The starting design was a 113-residue nanobody set against a mostly helical patch of a bacterial ParB/Sulfiredoxin domain-containing protein, using its three CDRs and part of its framework. All structures and effects on binding described here came from computational prediction, with nothing measured at the bench.

Target sequence: MSDPLKPLHSDTSLVKSKLEYFSSLSDGALKASLQPGQKDSLKARPDGTLLDGHHRIAILRSRGVDVDALPREIIAKN

Starting nanobody: EVQLVESGGGVVQPGGSLRLSCVASRIDVSLYIMAWYRQTPGNQRDWLATIWPNGVLSYADSVKGRFTVSRDNAKNTVYLQMNSLRPEDTALYYCRDTTTGYWGQGTLVTVSS

Numbering runs sequentially along each chain, without an antibody scheme. In CDR2, W52 lay against target L14, L19, A58 and I59, with P53 on target D11 and T12 and V56 on target K16, L19 and E20. Binder N54 hydrogen-bonded to the target's L14 backbone, and T50 to its S62. Target D11 also met I33 of CDR1 and accepted a hydrogen bond from T99 of CDR3. Binder T98 and framework Y37 and W47 covered target S62 and R63.

The first variant, R96L with T98S in CDR3, was a poorer predicted binder than the start. Leucine lost the arginine's faint contact with target R61 and G64, while serine stayed against target S62. Binder Y37 gained a hydrogen bond to the target's G64 backbone, evidently not enough to compensate.

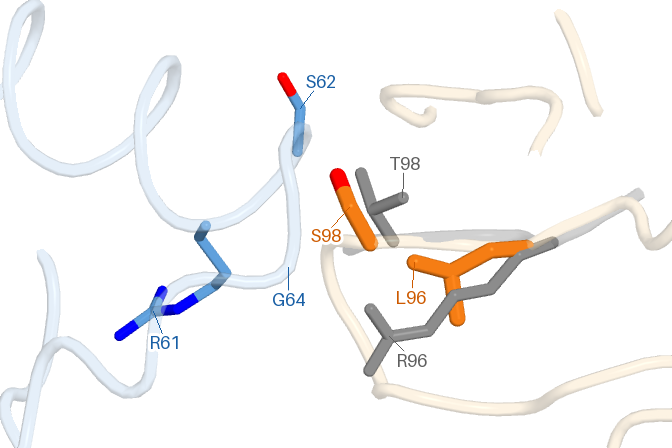
R96L and T98S near target R61, S62 and G64, with old side chains gray, new ones orange and the target blue, as in all close-ups. Dashes in these pictures mark polar contacts in a single prediction; some don't hold up in repeat predictions, and the text doesn't count them.

Pairing I33P in CDR1 with R96K left predicted affinity essentially unchanged, and the start remained the running best. Proline still rested on target D11, and lysine made no lasting contact. The light touch of binder R96 therefore seemed dispensable here.

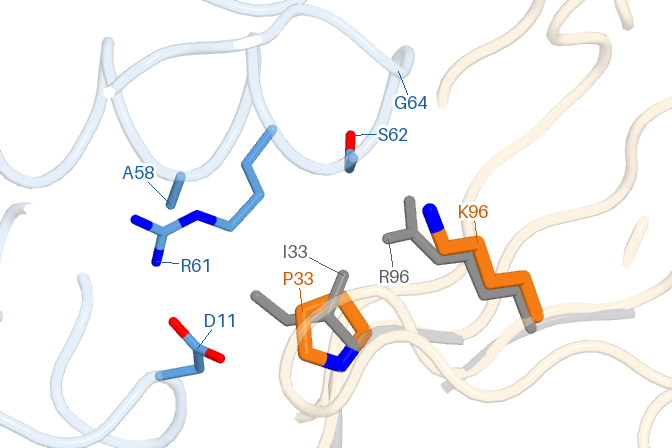
I33P and R96K with target D11, A58, R61, S62 and G64.

With Y32R in CDR1 and T100R in CDR3, predicted affinity increased, making this the running best. Neither original residue had steadily touched the target. R32 now grazed target D11, R100 remained clear, and binder Y37 bonded to the target's G64 backbone. Extra positive charge near the aspartate may have helped, though neither arginine was tested alone.

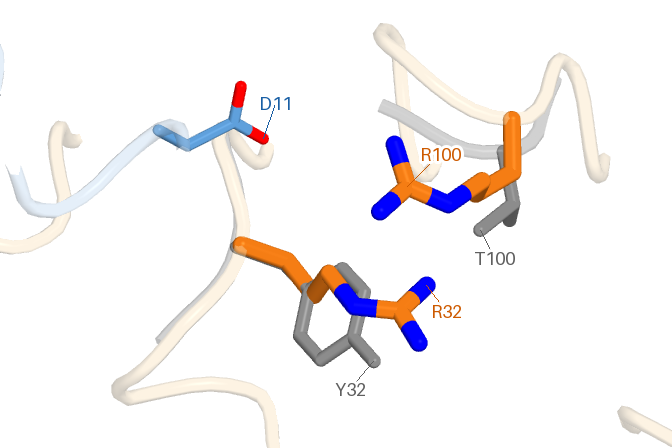
Y32R and T100R beside target D11.

T98A and T99Y, both in CDR3, lowered predicted affinity. Alanine kept the contact with target S62, but tyrosine lay against target P7 and gave up the threonine's hydrogen bond to D11. The long ring probably could not place its hydroxyl where threonine had. Binder Y37 also lost its bond to target G64.

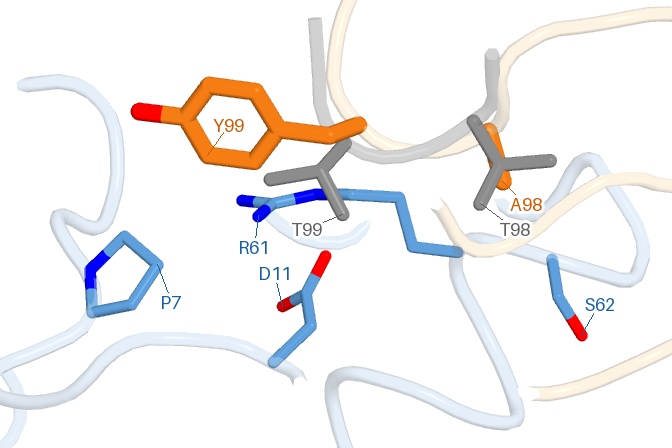
T98A and T99Y with target P7, D11, R61 and S62.

Predicted affinity also decreased with P53G in CDR2 and T99S. Glycine left target D11 and T12 uncovered, and binder L31 slipped off T12. Serine made no stable contact despite retaining a hydroxyl, suggesting that threonine's methyl group helped orient the bond to target D11.

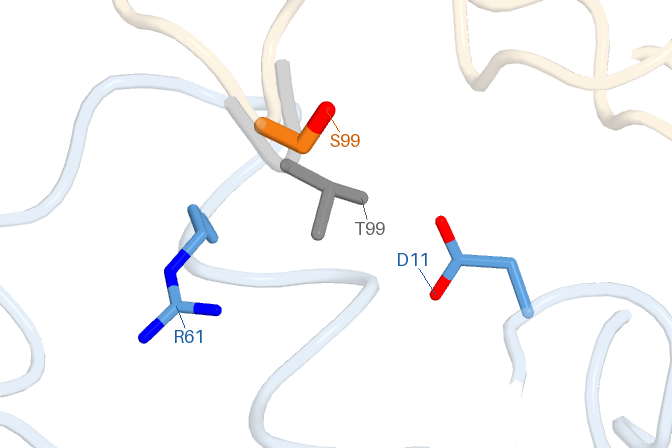
T99S near target D11 and R61.

The CDR2 substitutions T50S and V56W gave a far poorer predicted binder. No reliable binding mode emerged, so the new contacts could not be read. Tryptophan may have been too large for valine's place on target K16, L19 and E20, and serine may have held target S62 less well.

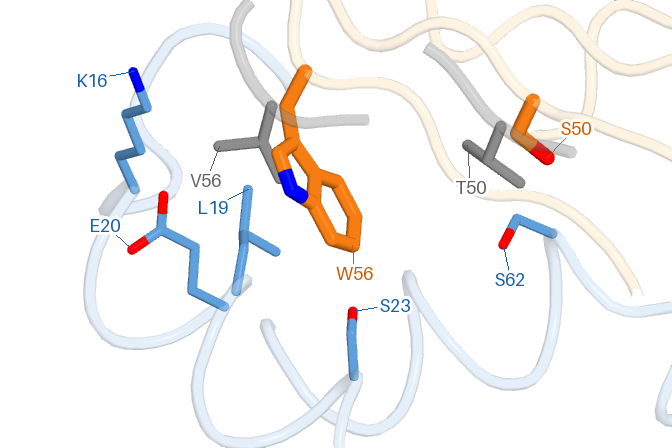
T50S and V56W with target K16, L19, E20, S23 and S62.

For S58R in CDR2 together with R96Q, predicted affinity was lower. The serine had only brushed target S23, whereas arginine lay against it and bonded to the target's E20 backbone. Glutamine made no steady contact. Binder I33 gained a backbone bond to target D11, but T50 and N54 lost their hydrogen bonds and V56 left target L19. The long arginine may have gained its grip at its neighbors' expense.

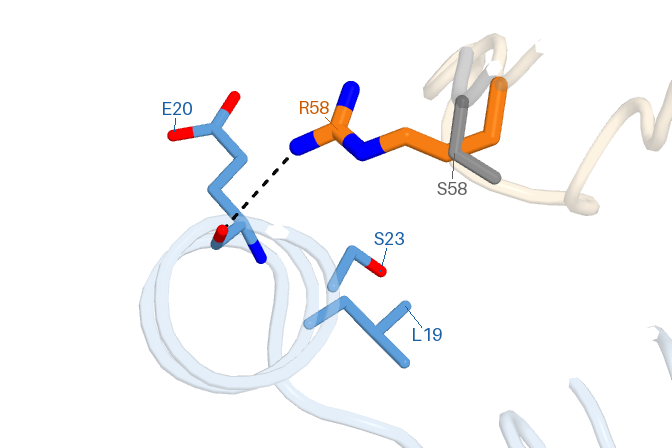
S58R beside target L19, E20 and S23.

A variant carrying R32K and P53Y was a poorer predicted binder. Lysine lost the slight contact with target D11. Tyrosine still covered target D11 and T12 and added backbone hydrogen bonds to D11 and L14. However, binder N54 lost its own bond to L14, Y37 its bond to target G64, and L31 its contact with target T12, so the new bonds came with losses elsewhere.

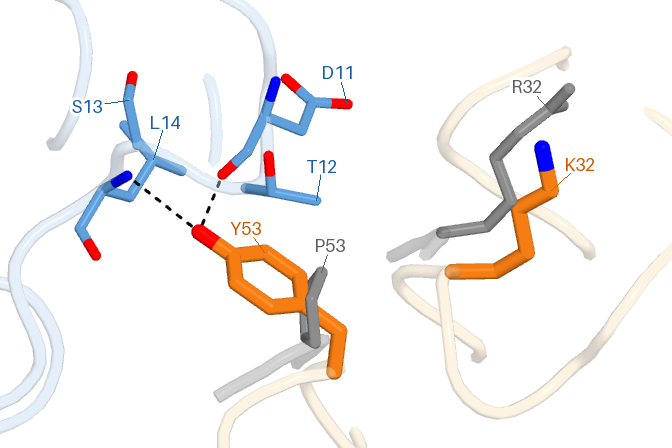
R32K and P53Y with target D11, T12, S13 and L14.

Combining N54I in CDR2 with T98N cut predicted affinity sharply, and the complex could not be modelled with confidence. Isoleucine has no side-chain donor to replace the asparagine's bond to the target's L14 backbone. Asparagine at binder position 98 may also have fitted poorly against target S62.

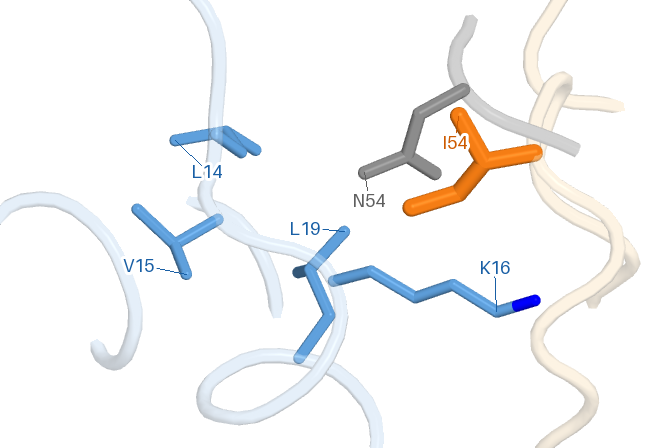
N54I near target L14, V15, K16 and L19.

R32M and I33M, neighbors in CDR1, made predicted affinity much lower. M33 touched target D11 as isoleucine had, while M32 lost the arginine's glancing contact with it. Removing a positive charge may have mattered, but these small contact changes did not explain so large a drop.

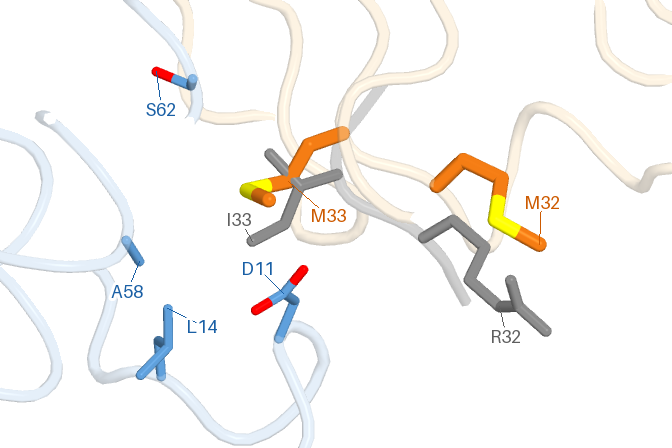
R32M and I33M with target D11, L14, A58 and S62.

When L31W in CDR1 accompanied P53S, predicted affinity fell steeply. Tryptophan lost the leucine's contact with target T12, serine only skimmed target D11 and T12, and binder T99 no longer packed against D11. Proline both supplies a nonpolar surface and stiffens a loop, and serine probably did neither job as well.

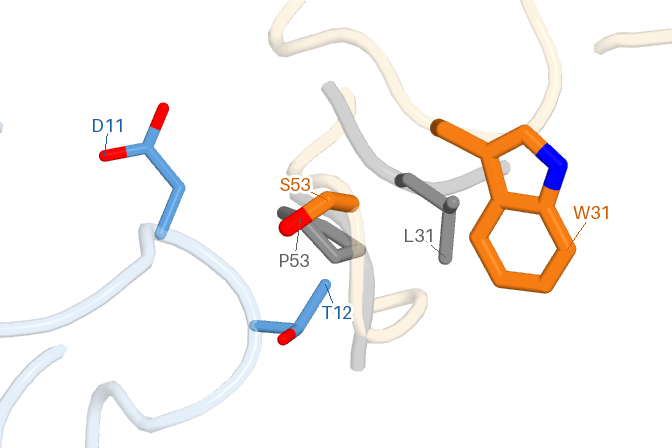
L31W and P53S beside target D11 and T12.

S58G plus T98I made no appreciable difference to predicted affinity and was not kept. Glycine gave up a marginal contact with target S23, while isoleucine touched target R61 as well as S62. Binder position 98 apparently did not need a hydroxyl, provided a similarly branched side chain filled it.

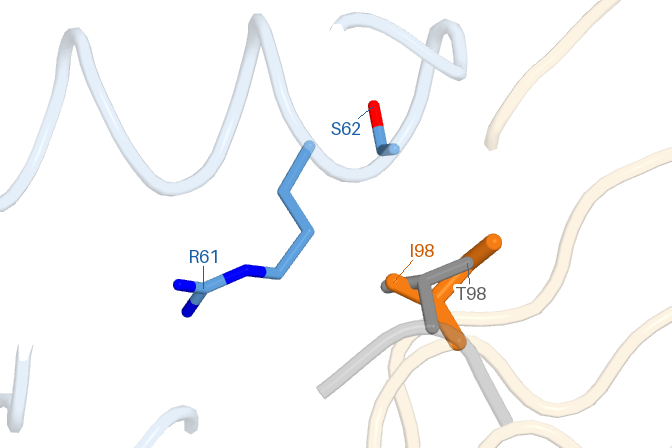
T98I against target R61 and S62.

D28I in CDR1 and S58N produced a better predicted binder, which became the running best. Position 28 stayed clear of the target, but asparagine turned the weak contact with target S23 into a hydrogen bond, plausibly through its extra reach. Binder I33 gained a backbone bond to target D11, and T99 reached target P7. The improvement came despite binder D97 approaching the like-charged D11 and the loss of three links to the target: Y37 to G64, N54 to L14 and V56 to L19.

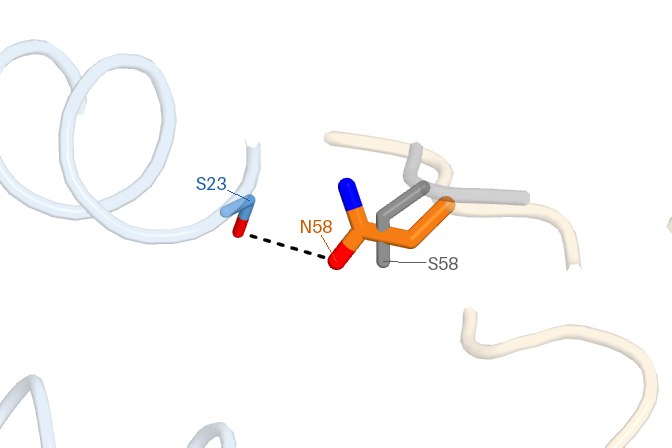
S58N beside target S23.

Predicted affinity decreased when N54D and T99G were introduced. Aspartate rested on target K16 just as asparagine had, with no salt bridge appearing. Glycine lost both the contact with target P7 and the hydrogen bond to D11, which seemed the likelier cost.

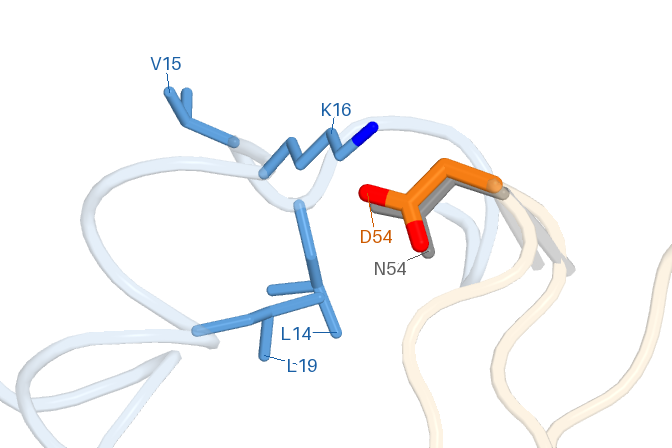
N54D with target L14, V15, K16 and L19.

T50S combined with R96K was a poorer predicted binder. Lysine brushed target R61 much as arginine had, but serine lost the hydrogen bond to target S62 and hardly reached it. New contacts from binder Y37 and T98 to target G64 and R61, respectively, did not make up the difference. Since R96K had appeared in a neutral variant, T50S was the more probable cause.

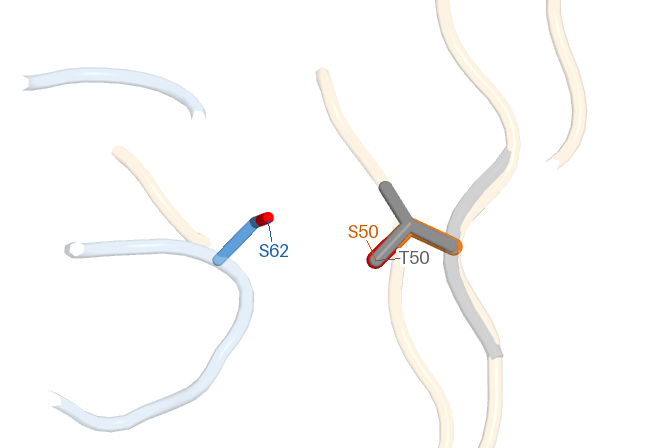
T50S next to target S62.

With L31D in CDR1 and W52F in CDR2, predicted affinity was higher, and both joined the running best. Aspartate kept the leucine's contact with target T12. Phenylalanine retained target L19 and I59 but released L14 and A58. Binder Y37 settled against target R63 and G64 and regained its backbone bond to G64, while N58 lost its bond to target S23 and T99 left target P7. The smaller ring may have let the framework sit closer, although the two substitutions were not separated.

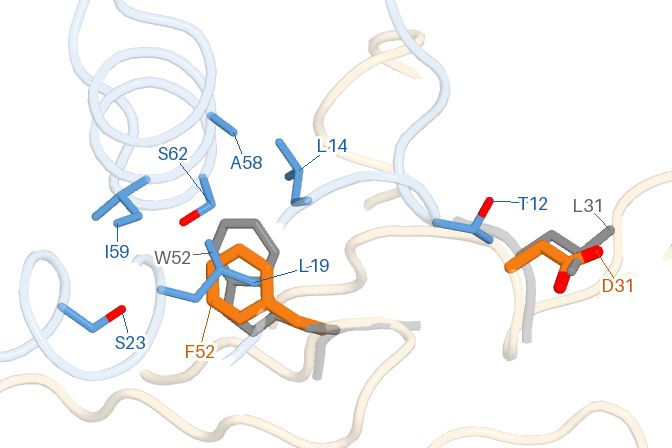
L31D and W52F with target T12, L14, L19, S23, A58, I59 and S62.

T50M and P53N in CDR2 brought a large decrease in predicted affinity. Methionine touched target I59 and S62 but could not supply the hydroxyl bond to S62, which binder T98 now made instead. Asparagine stayed on target D11 and T12 and bonded to the D11 backbone. Meanwhile binder D31 left target T12, I33 lost its bond to D11, and Y37 left target R63, suggesting a wider disturbance of the fit.

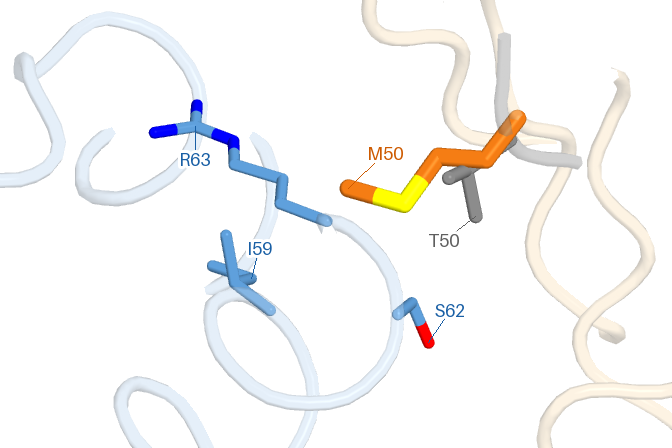
T50M with target I59, S62 and R63.

The variant with A35H in CDR1 and N54D was a much poorer predicted binder, with no dependable placement on the target. Alanine had sat just within reach of target S62, perhaps leaving no room for histidine. Aspartate also could not donate the hydrogen bond to the target's L14 backbone that N54 had recovered in the running best.

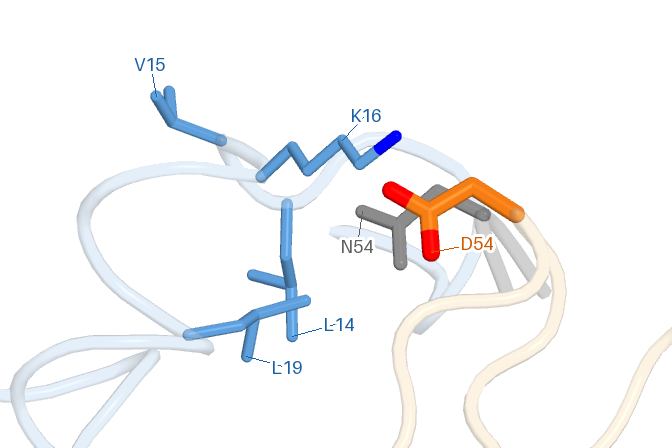
N54D near target L14, V15, K16 and L19.

For T99I and R100Y in CDR3, predicted affinity was far lower. Isoleucine touched target D11 without hydrogen-bonding to it, and tyrosine lost the light contact R100 had by then made there. Binder Y37 also left target R63. Removing both a donor and a positive charge near the aspartate probably outweighed any relief from binder D97 moving away.

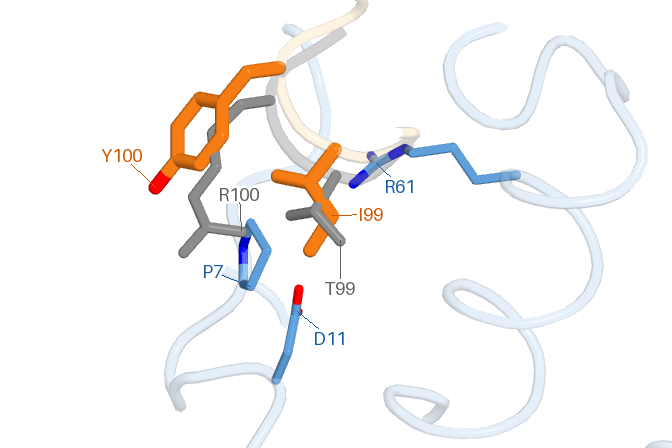
T99I and R100Y with target P7, D11 and R61.

The best design overall carried D28I, L31D, Y32R, W52F, S58N and T100R. It was a far better predicted binder than the start, with a confidently modelled interface.

Final nanobody: EVQLVESGGGVVQPGGSLRLSCVASRIIVSDRIMAWYRQTPGNQRDWLATIFPNGVLNYADSVKGRFTVSRDNAKNTVYLQMNSLRPEDTALYYCRDTTRGYWGQGTLVTVSS

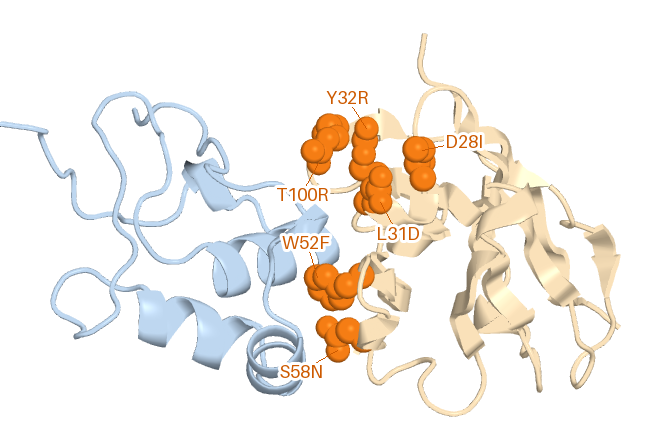
The final complex, with the target pale blue, the binder pale orange and side chains that differ from the start as orange spheres.

Because substitutions came in pairs, preferences at single positions remain inferences. The predictions favored threonine at binder positions 99 and 50, hydrogen-bonding to target D11 and S62, and even serine was a poor stand-in. They favored P53 over target D11 and T12, with arginines at binder positions 32 and 100 nearby. Target L19 and I59 suited a moderate aromatic, F52, flanked by compact V56 and by N54 as a donor to the target's L14 backbone. Binder N58 offered a mid-length polar group, which in the final model bonded to the target's S23 backbone and R63. Framework Y37 and W47, never varied, held target S62 to G64, and binder position 98 tolerated threonine or isoleucine.

The predictions argued against replacing binder T50, P53, N54 or T99, stripping positive charge from around target D11, or putting bulky rings at binder positions 31, 35 and 56. A new hydrogen bond alone was a poor guide, since several variants gained one while losing established contacts and predicted affinity.